The starting design was a 71-residue helical minibinder, modelled against an iron-sulfur cluster biosynthesis family protein from Enterococcus.

Target sequence: MKITLDEAAKEKLSAHLDSNKQLLLTFEDGVGPYSQHAMIHMQTQFSINIISPEMEKADYDEKIPSNIGDFWIKGYSREDLQEEMRIKFNPRLSAFSLSGEGGMIDDNLGFKDFTKN

Starting binder: SMEAEVLKEKTKALVKGLEELKERLIANGAPRKQILFTKMLIHSGQYLVKEGDIEKMKEHIAFVTQYLANQ

Modelled complex:
């Protein structure tokens, strides 16, 4: 599996990252400390999260390489992802999307940086 | 508590119904987004049973009961 971010997505996420931070791709099923969408949020299925090294990551046991570093996932969510994925950012809408070789996965991909209050 | 155990049993029963719905949706070629949403509700229910969060179990029970009825 791999993820490729377009240049707009790289710029947007790079503003939130440093060498100590970790990227998550979170299945928004309400499981774990970073699934913020209530179990009934039908518009968002996945989110990009940013965490610091001391924050809990026990449920995130698999990783996917990308052009900006590894995304950690809850391993059971692998079956709902694809082998070659793209993350795009639309600056006009301030919105991310996730797609793969099989088409769109989430046209309203969430984003939350948990290292900021 | 006794309330938490009652809610866990209800949640487990609803998760079973969601698993059956998921299999029907797959067999009928339903949209990927609908199948994925049903899986999200399954995983949420299983997690809530493990955590024992009474208020969230009540919300899940109410939502999933209506969701299954509308299928």
């Amino acid at each position: 599996m791999k993820i490729t971010l377009d240049e707009a997505a790289k710029e947007k996420l790079s503003a939130h990252l440093d060498s100590n931070k970790q990227l998550l791709l979170t299945f928004e099923d309400g499981v774990g400390p970073y699934s913020q969408h209530a179990m009934i949020h039908m518009q968002t299925q996945f989110s990009i999260n940013i965490i610091s090294p001391e924050m809990e990551k026990a449920d995130y046991d698999e990783k996917i390489p990308s052009n900006i570093g590894d995304f950690w996932i809850k391993g059971y969510s692998r079956e709902d992802l694809q082998e070659e994925m793209r993350i795009k950012f639309n600056p006009r809408l301030s919105a991310f999307s996730l797609s793969g070789e099989g088409g769109m996965i989430d046209d309203n991909l969430g984003f939350k940086d948990f290292t900021k209050n | 508590s006794m309330e938490a155990e009652v809610l866990k049993e209800k949640t487990k029963a609803l998760v079973k119904g969601l698993e059956e719905l998921k299999e029907r949706l797959i067999a009928n070629g339903a949209p990927r987004k609908q199948i994925l949403f049903t899986k999200m509700l399954i995983h949420s229910g299983q997690y809530l049973v493990k955590e024992g969060d009474i208020e969230k179990m009540k919300e899940h029970i109410a939502f999933v009961t209506q969701y299954l009825a509308n299928q």

Every structure and outcome here was computed, and none was measured in an assay.

The binder sat mainly on its second helix. Its Leu36 and Met40 lay against target Phe27 and Gln45, flanked by salt bridges from binder Lys33 to target Asp107 and from binder Lys39 to target Glu79 and Asp80. From the third helix, His60 and Phe63 touched target Met39 and Ile40, respectively. This design was the first baseline, the best design so far, on which each variant was built and against which it was judged.

The first mutation was His43 to Arg, in the second helix. The histidine touched target Tyr76 and hydrogen-bonded to target Asp29. The variant was predicted to bind about as tightly as the baseline, so His43 stayed. Arginine kept both neighbours without the hydrogen bond, suggesting that this bond was dispensable.

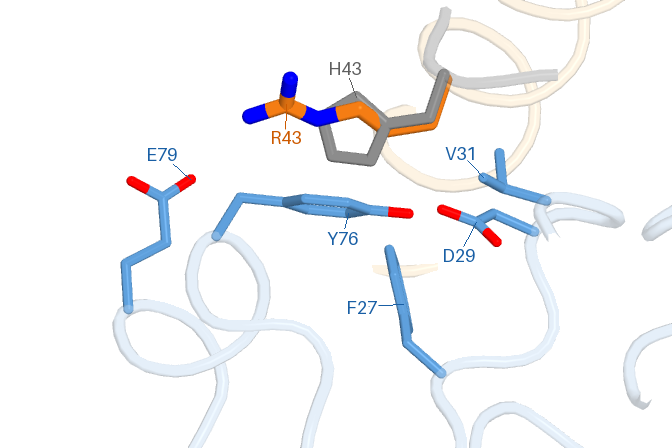
His43 to Arg, with the old side chain gray, the new one orange, and target residues including Asp29 and Tyr76 blue. Only one of the repeated predictions is pictured each time, with dashes for its possible hydrogen bonds; some don't hold up in repeat predictions, and the text doesn't count them.

Lys56 to Ile changed a third-helix residue with no lasting contact with the target. The modelled complex appeared more stable, and the mutation was kept. Isoleucine rested on target His37, while binder Phe37 and Leu41 reached target Ala38 and binder Ser44 hydrogen-bonded to target His37. A compact nonpolar side chain probably helped this edge of the interface settle.

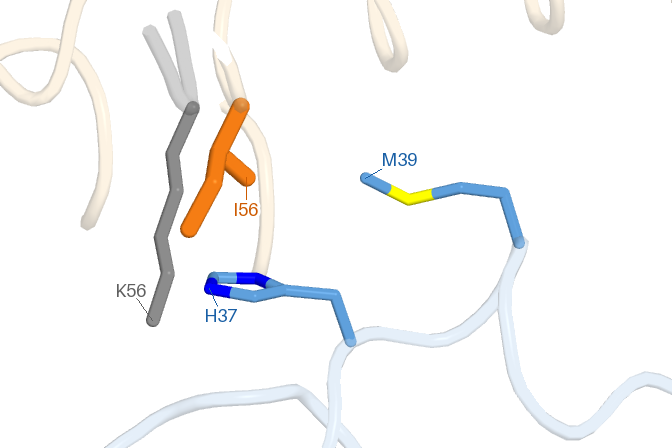
Lys56 to Ile, beside target His37 and Met39.

Lys39 to Glu and Leu41 to Lys came together in the second helix. The lysine paired with target Glu79 and Asp80, and the leucine touched target Ala38. In simulations the variant bound far less favorably, and it was dropped. No reliable pose emerged. Placing an acid beside acids plausibly caused repulsion, though the new charge at 41 may also have hurt.

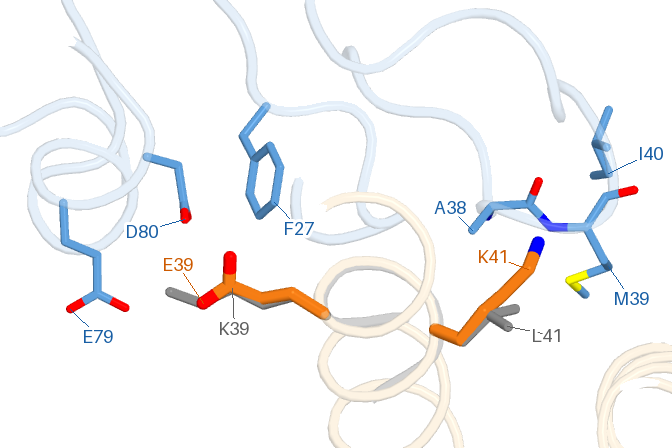
Lys39 to Glu and Leu41 to Lys, laid onto the earlier pose near target Ala38, Glu79 and Asp80.

Met40 to Leu altered the centre of the interface, where methionine touched target Phe27, Glu28, Asp29, His41 and Gln45. The mutation was predicted to be detrimental and was not kept. Leucine retained most of those neighbours but traded target His41 for Ala38. Its shorter, branched shape may have fitted this recess less well.

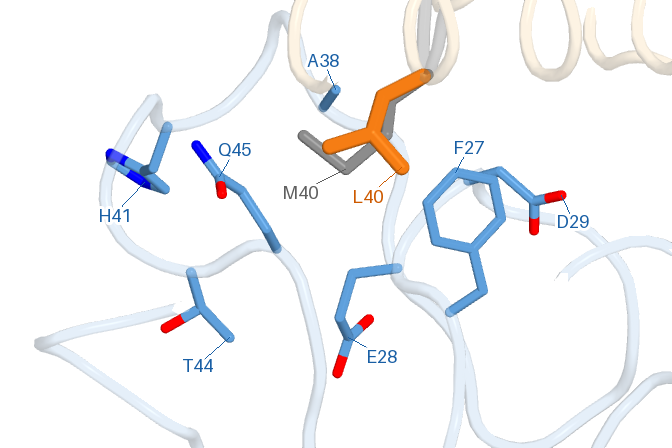
Met40 to Leu, among target Phe27, Ala38, His41 and Gln45.

His43 to Gly was paired with Leu48 to Tyr, farther along the same helix. The histidine contacted target Phe27, Asp29 and Tyr76, and the leucine met target His37. The modelled variant seemed to bind less strongly and was set aside. Tyrosine hydrogen-bonded to target His37, but binder Ser44 lost its own bond there, and glycine hardly reached the target. Lost packing at 43 was a plausible cause, although neither mutation was tested alone.

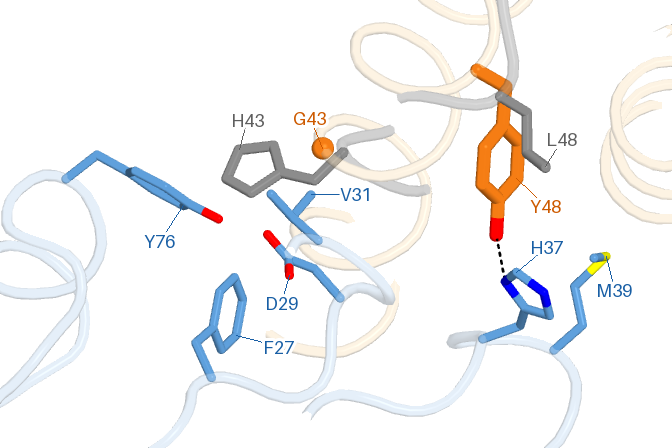
His43 to Gly and Leu48 to Tyr, with target Asp29, His37 and Tyr76.

Met40 to Gln again replaced the methionine lying among target Phe27, Glu28 and Gln45. The prediction gave reason to expect stronger binding, and this variant became the baseline. Glutamine kept that packing and hydrogen-bonded to the backbone of target Glu28 and Thr44. Elsewhere, binder Lys33 reached target Gln43, while binder His43 lost its bond to target Asp29. Unbranched like methionine, glutamine probably filled similar space while satisfying polar backbone groups.

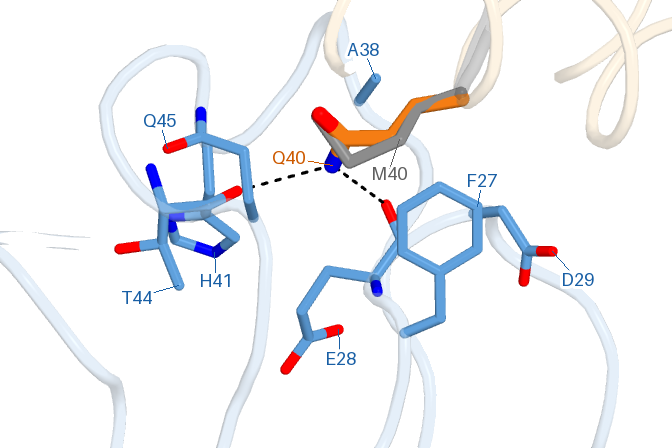
Met40 to Gln, among target Phe27, Glu28, Thr44 and Gln45.

Arg32 to Leu and Lys33 to Ser changed the start of the second helix. The arginine only grazed target Gln82, Met104 and Ile105, whereas the lysine engaged target Gln43, Gln45 and Asp107. This binder was predicted to hold the target less tightly, and the baseline stood. Leucine settled on target Ile105, but serine merely brushed target Gln45. Losing the lysine's salt bridge and hydrogen bond was a likely cost, though the pairing left that unproven.

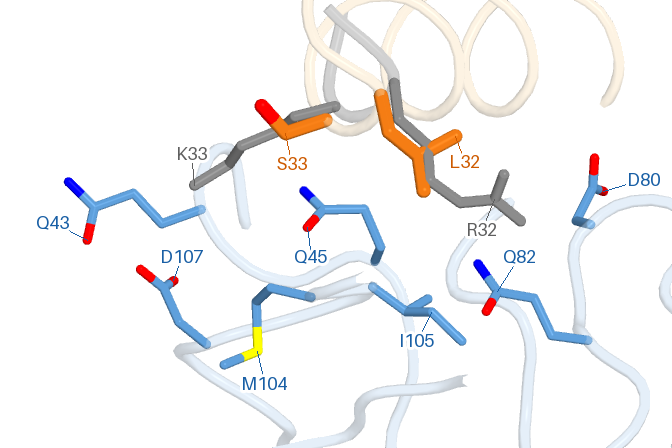
Arg32 to Leu and Lys33 to Ser, near target Gln43, Gln45, Ile105 and Asp107.

Gln40 to Phe exchanged the amide bonded to the backbone of target Glu28 and Thr44 for an aromatic ring. The computed complex appeared far less stable, so glutamine remained. The binder could no longer be placed with confidence. A rigid ring was probably too bulky here, and it could not supply those hydrogen bonds.

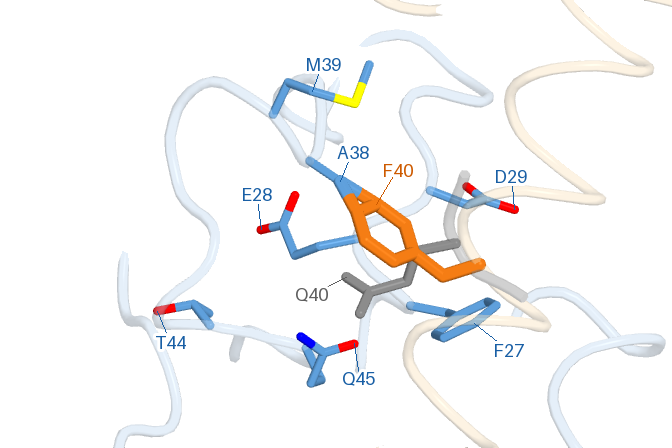
Gln40 to Phe, with target Phe27, Glu28, Thr44 and Gln45.

Tyr47 to Phe removed the hydroxyl from a second-helix ring lying on the target loop at Gly30 and Val31. In simulations the variant bound about as favorably as the baseline, and it was not adopted. Phenylalanine still covered target Val31, so the hydroxyl seemed to contribute little.

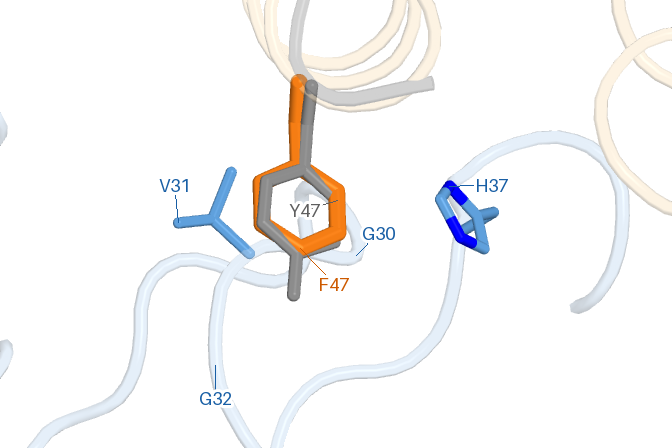
Tyr47 to Phe, beside target Gly30 and Val31.

Arg32 to His replaced the arginine that skimmed target Gln82, Met104 and Ile105. By the prediction it was likely detrimental, and it was discarded. Histidine made only glancing contact with target Asp80 and Met104. Such faint contacts did not explain the loss.

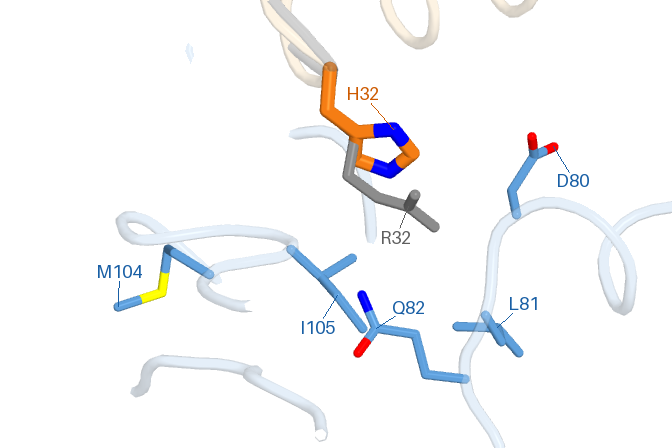
Arg32 to His, near target Asp80, Gln82, Met104 and Ile105.

Arg32 to Phe put a nonpolar ring at the same loosely contacting position. This variant seemed to bind less strongly in the model, and arginine stayed. The ring lay against target Ile105, but neighbouring binder Lys33 lost its hydrogen bond to target Gln43, which may have offset the added packing.

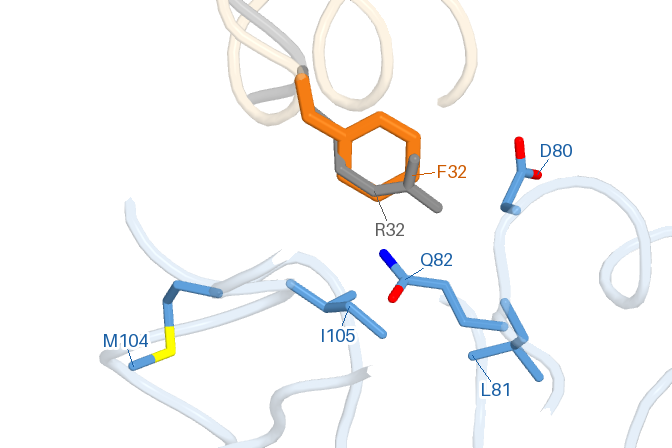
Arg32 to Phe, near target Gln82, Met104 and Ile105.

Phe37 to Gln changed a second-helix residue resting on target Ala38 and Met42. Binding was expected to be stronger, and the mutation joined the baseline. Glutamine stayed against target Met42 and hydrogen-bonded to its backbone. Binder Gln40 gained a bond to target Gln45 and binder Leu41 reached target Met39 and Met42, although binder Ser44 lost its bond to target His37. An amide apparently suited this loop because it could both pack and pair with the backbone.

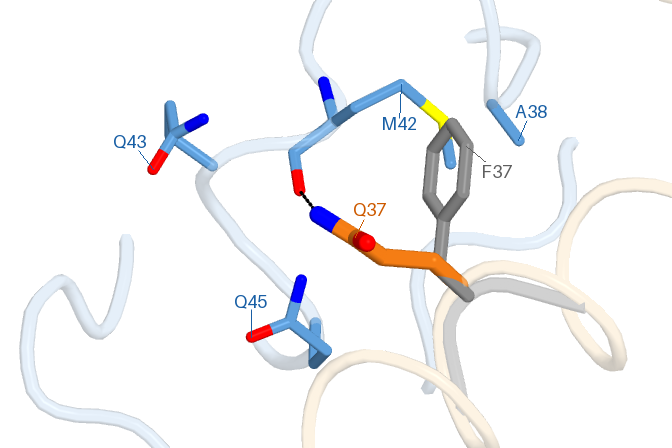
Phe37 to Gln, with target Ala38, Met42 and Gln45.

Ser44 to Asp came with Tyr47 to Ile. The serine hydrogen-bonded to the backbone of target Asp29 and Ala38, and the tyrosine covered target Val31. The variant was predicted to bind far less tightly and was dropped. It yielded no dependable pose. Aspartate may have been crowded and repelled near target Asp29, but losing the ring at 47 could also have mattered.

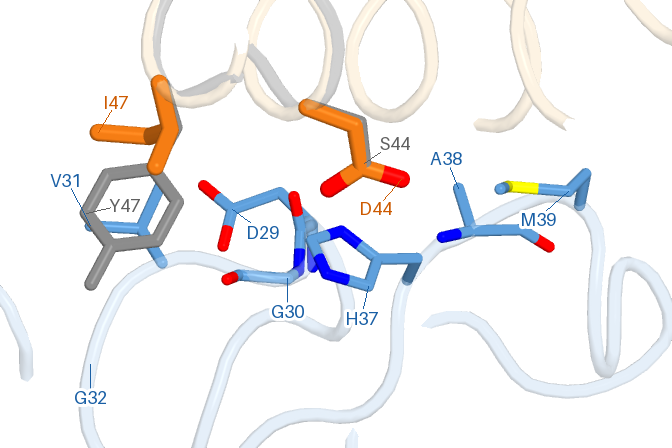
Ser44 to Asp and Tyr47 to Ile, laid onto the earlier pose near target Asp29, Val31 and Ala38.

Arg32 to Leu was next combined with His43 to Tyr. The arginine lay loosely near target Met104 and Ile105, while the histidine touched target Phe27 and Tyr76 and was again bonded to target Asp29. The modelled complex appeared more stable, and both mutations were carried forward. Leucine rested on target Ile105, and tyrosine kept the histidine's packing while hydrogen-bonding to target Glu79. Either mutation, or both, could have supplied the gain.

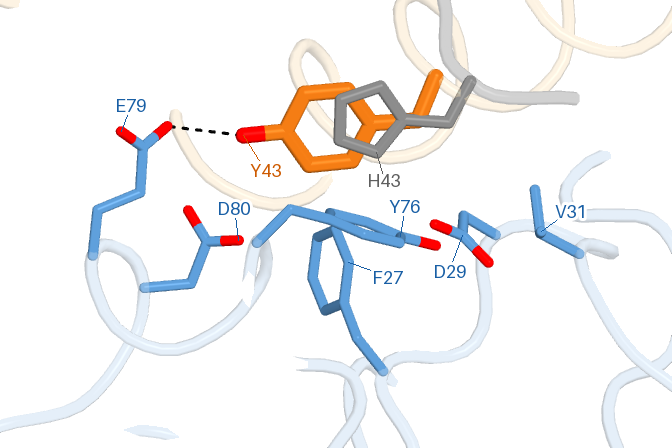
His43 to Tyr, with target Phe27, Asp29, Tyr76 and Glu79.

Leu32 to Val and Lys39 to Gly followed. The leucine touched target Ile105, and the lysine lay across target Phe27 and paired with target Glu79 and Asp80. In simulations the variant bound far less favorably, and it was rejected. Both new residues scarcely met the target, and binder Ile56 and Phe63 lost their packing. Binder Lys22 took up the salt bridges, suggesting a shifted pose. Removing Lys39 was the likelier cause, though it was not isolated.

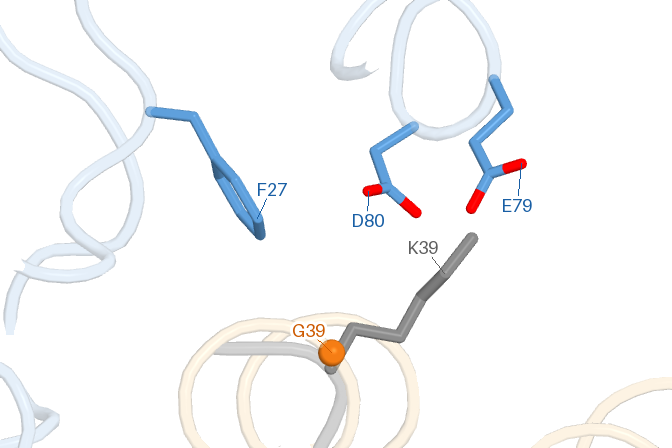
Lys39 to Gly, beside target Phe27, Glu79 and Asp80.

Tyr43 to Ile replaced the ring that touched target Phe27, Asp29 and Tyr76 and bonded to target Glu79. The mutation was predicted to be roughly neutral, so tyrosine stayed. Isoleucine kept the packing without the hydrogen bond, suggesting that covering this patch mattered more than any particular polar contact.

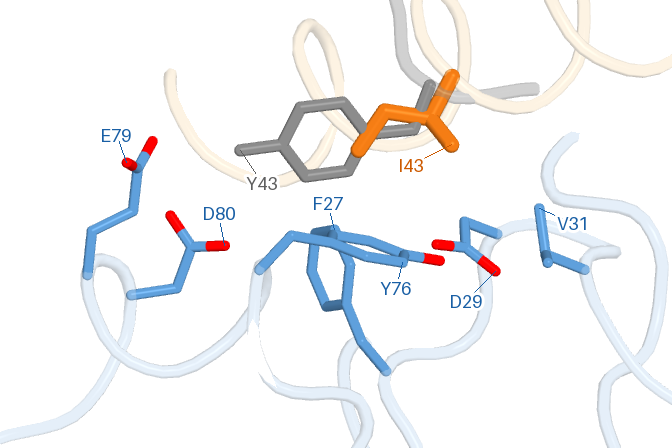
Tyr43 to Ile, with target Phe27, Asp29, Tyr76 and Glu79.

The best design overall carried Arg32 to Leu, Phe37 to Gln, Met40 to Gln, His43 to Tyr and Lys56 to Ile. It was predicted to bind far better than the start, with a confidently modelled interface.

Final binder: SMEAEVLKEKTKALVKGLEELKERLIANGAPLKQILQTKQLIYSGQYLVKEGDIEIMKEHIAFVTQYLANQ

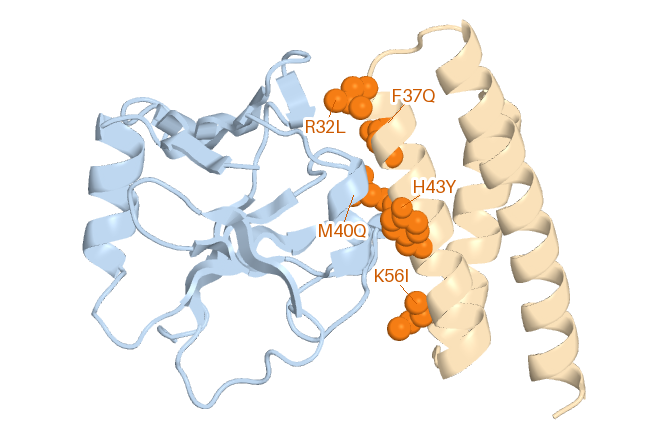
The whole final complex, with the target pale blue, the binder pale orange, and side chains that differ from the start as orange spheres.

For this target, the predictions favored a helix that offers amides to the backbone of the target's loops: binder Gln40 to target Glu28 and Thr44, and binder Gln37 to target Met42. Around these, they favored keeping binder Lys39 opposite target Glu79 and Asp80, binder Lys33 opposite target Asp107, and a small serine at 44, although that evidence came only from paired mutations. Packing completed the interface, with binder Ile56 on target His37, a sizeable side chain at 43 over target Phe27 and Tyr76, and tyrosine or phenylalanine at 47 on target Val31. Leucine at binder position 32 was accommodated, but its own contribution remained uncertain.

On the binder, the predictions disfavored leucine and especially phenylalanine at 40, and histidine or phenylalanine at 32. They also went against the paired changes that put glycine at 39 or 43, or that set an acid at 39 or 44 against the target's acidic surface.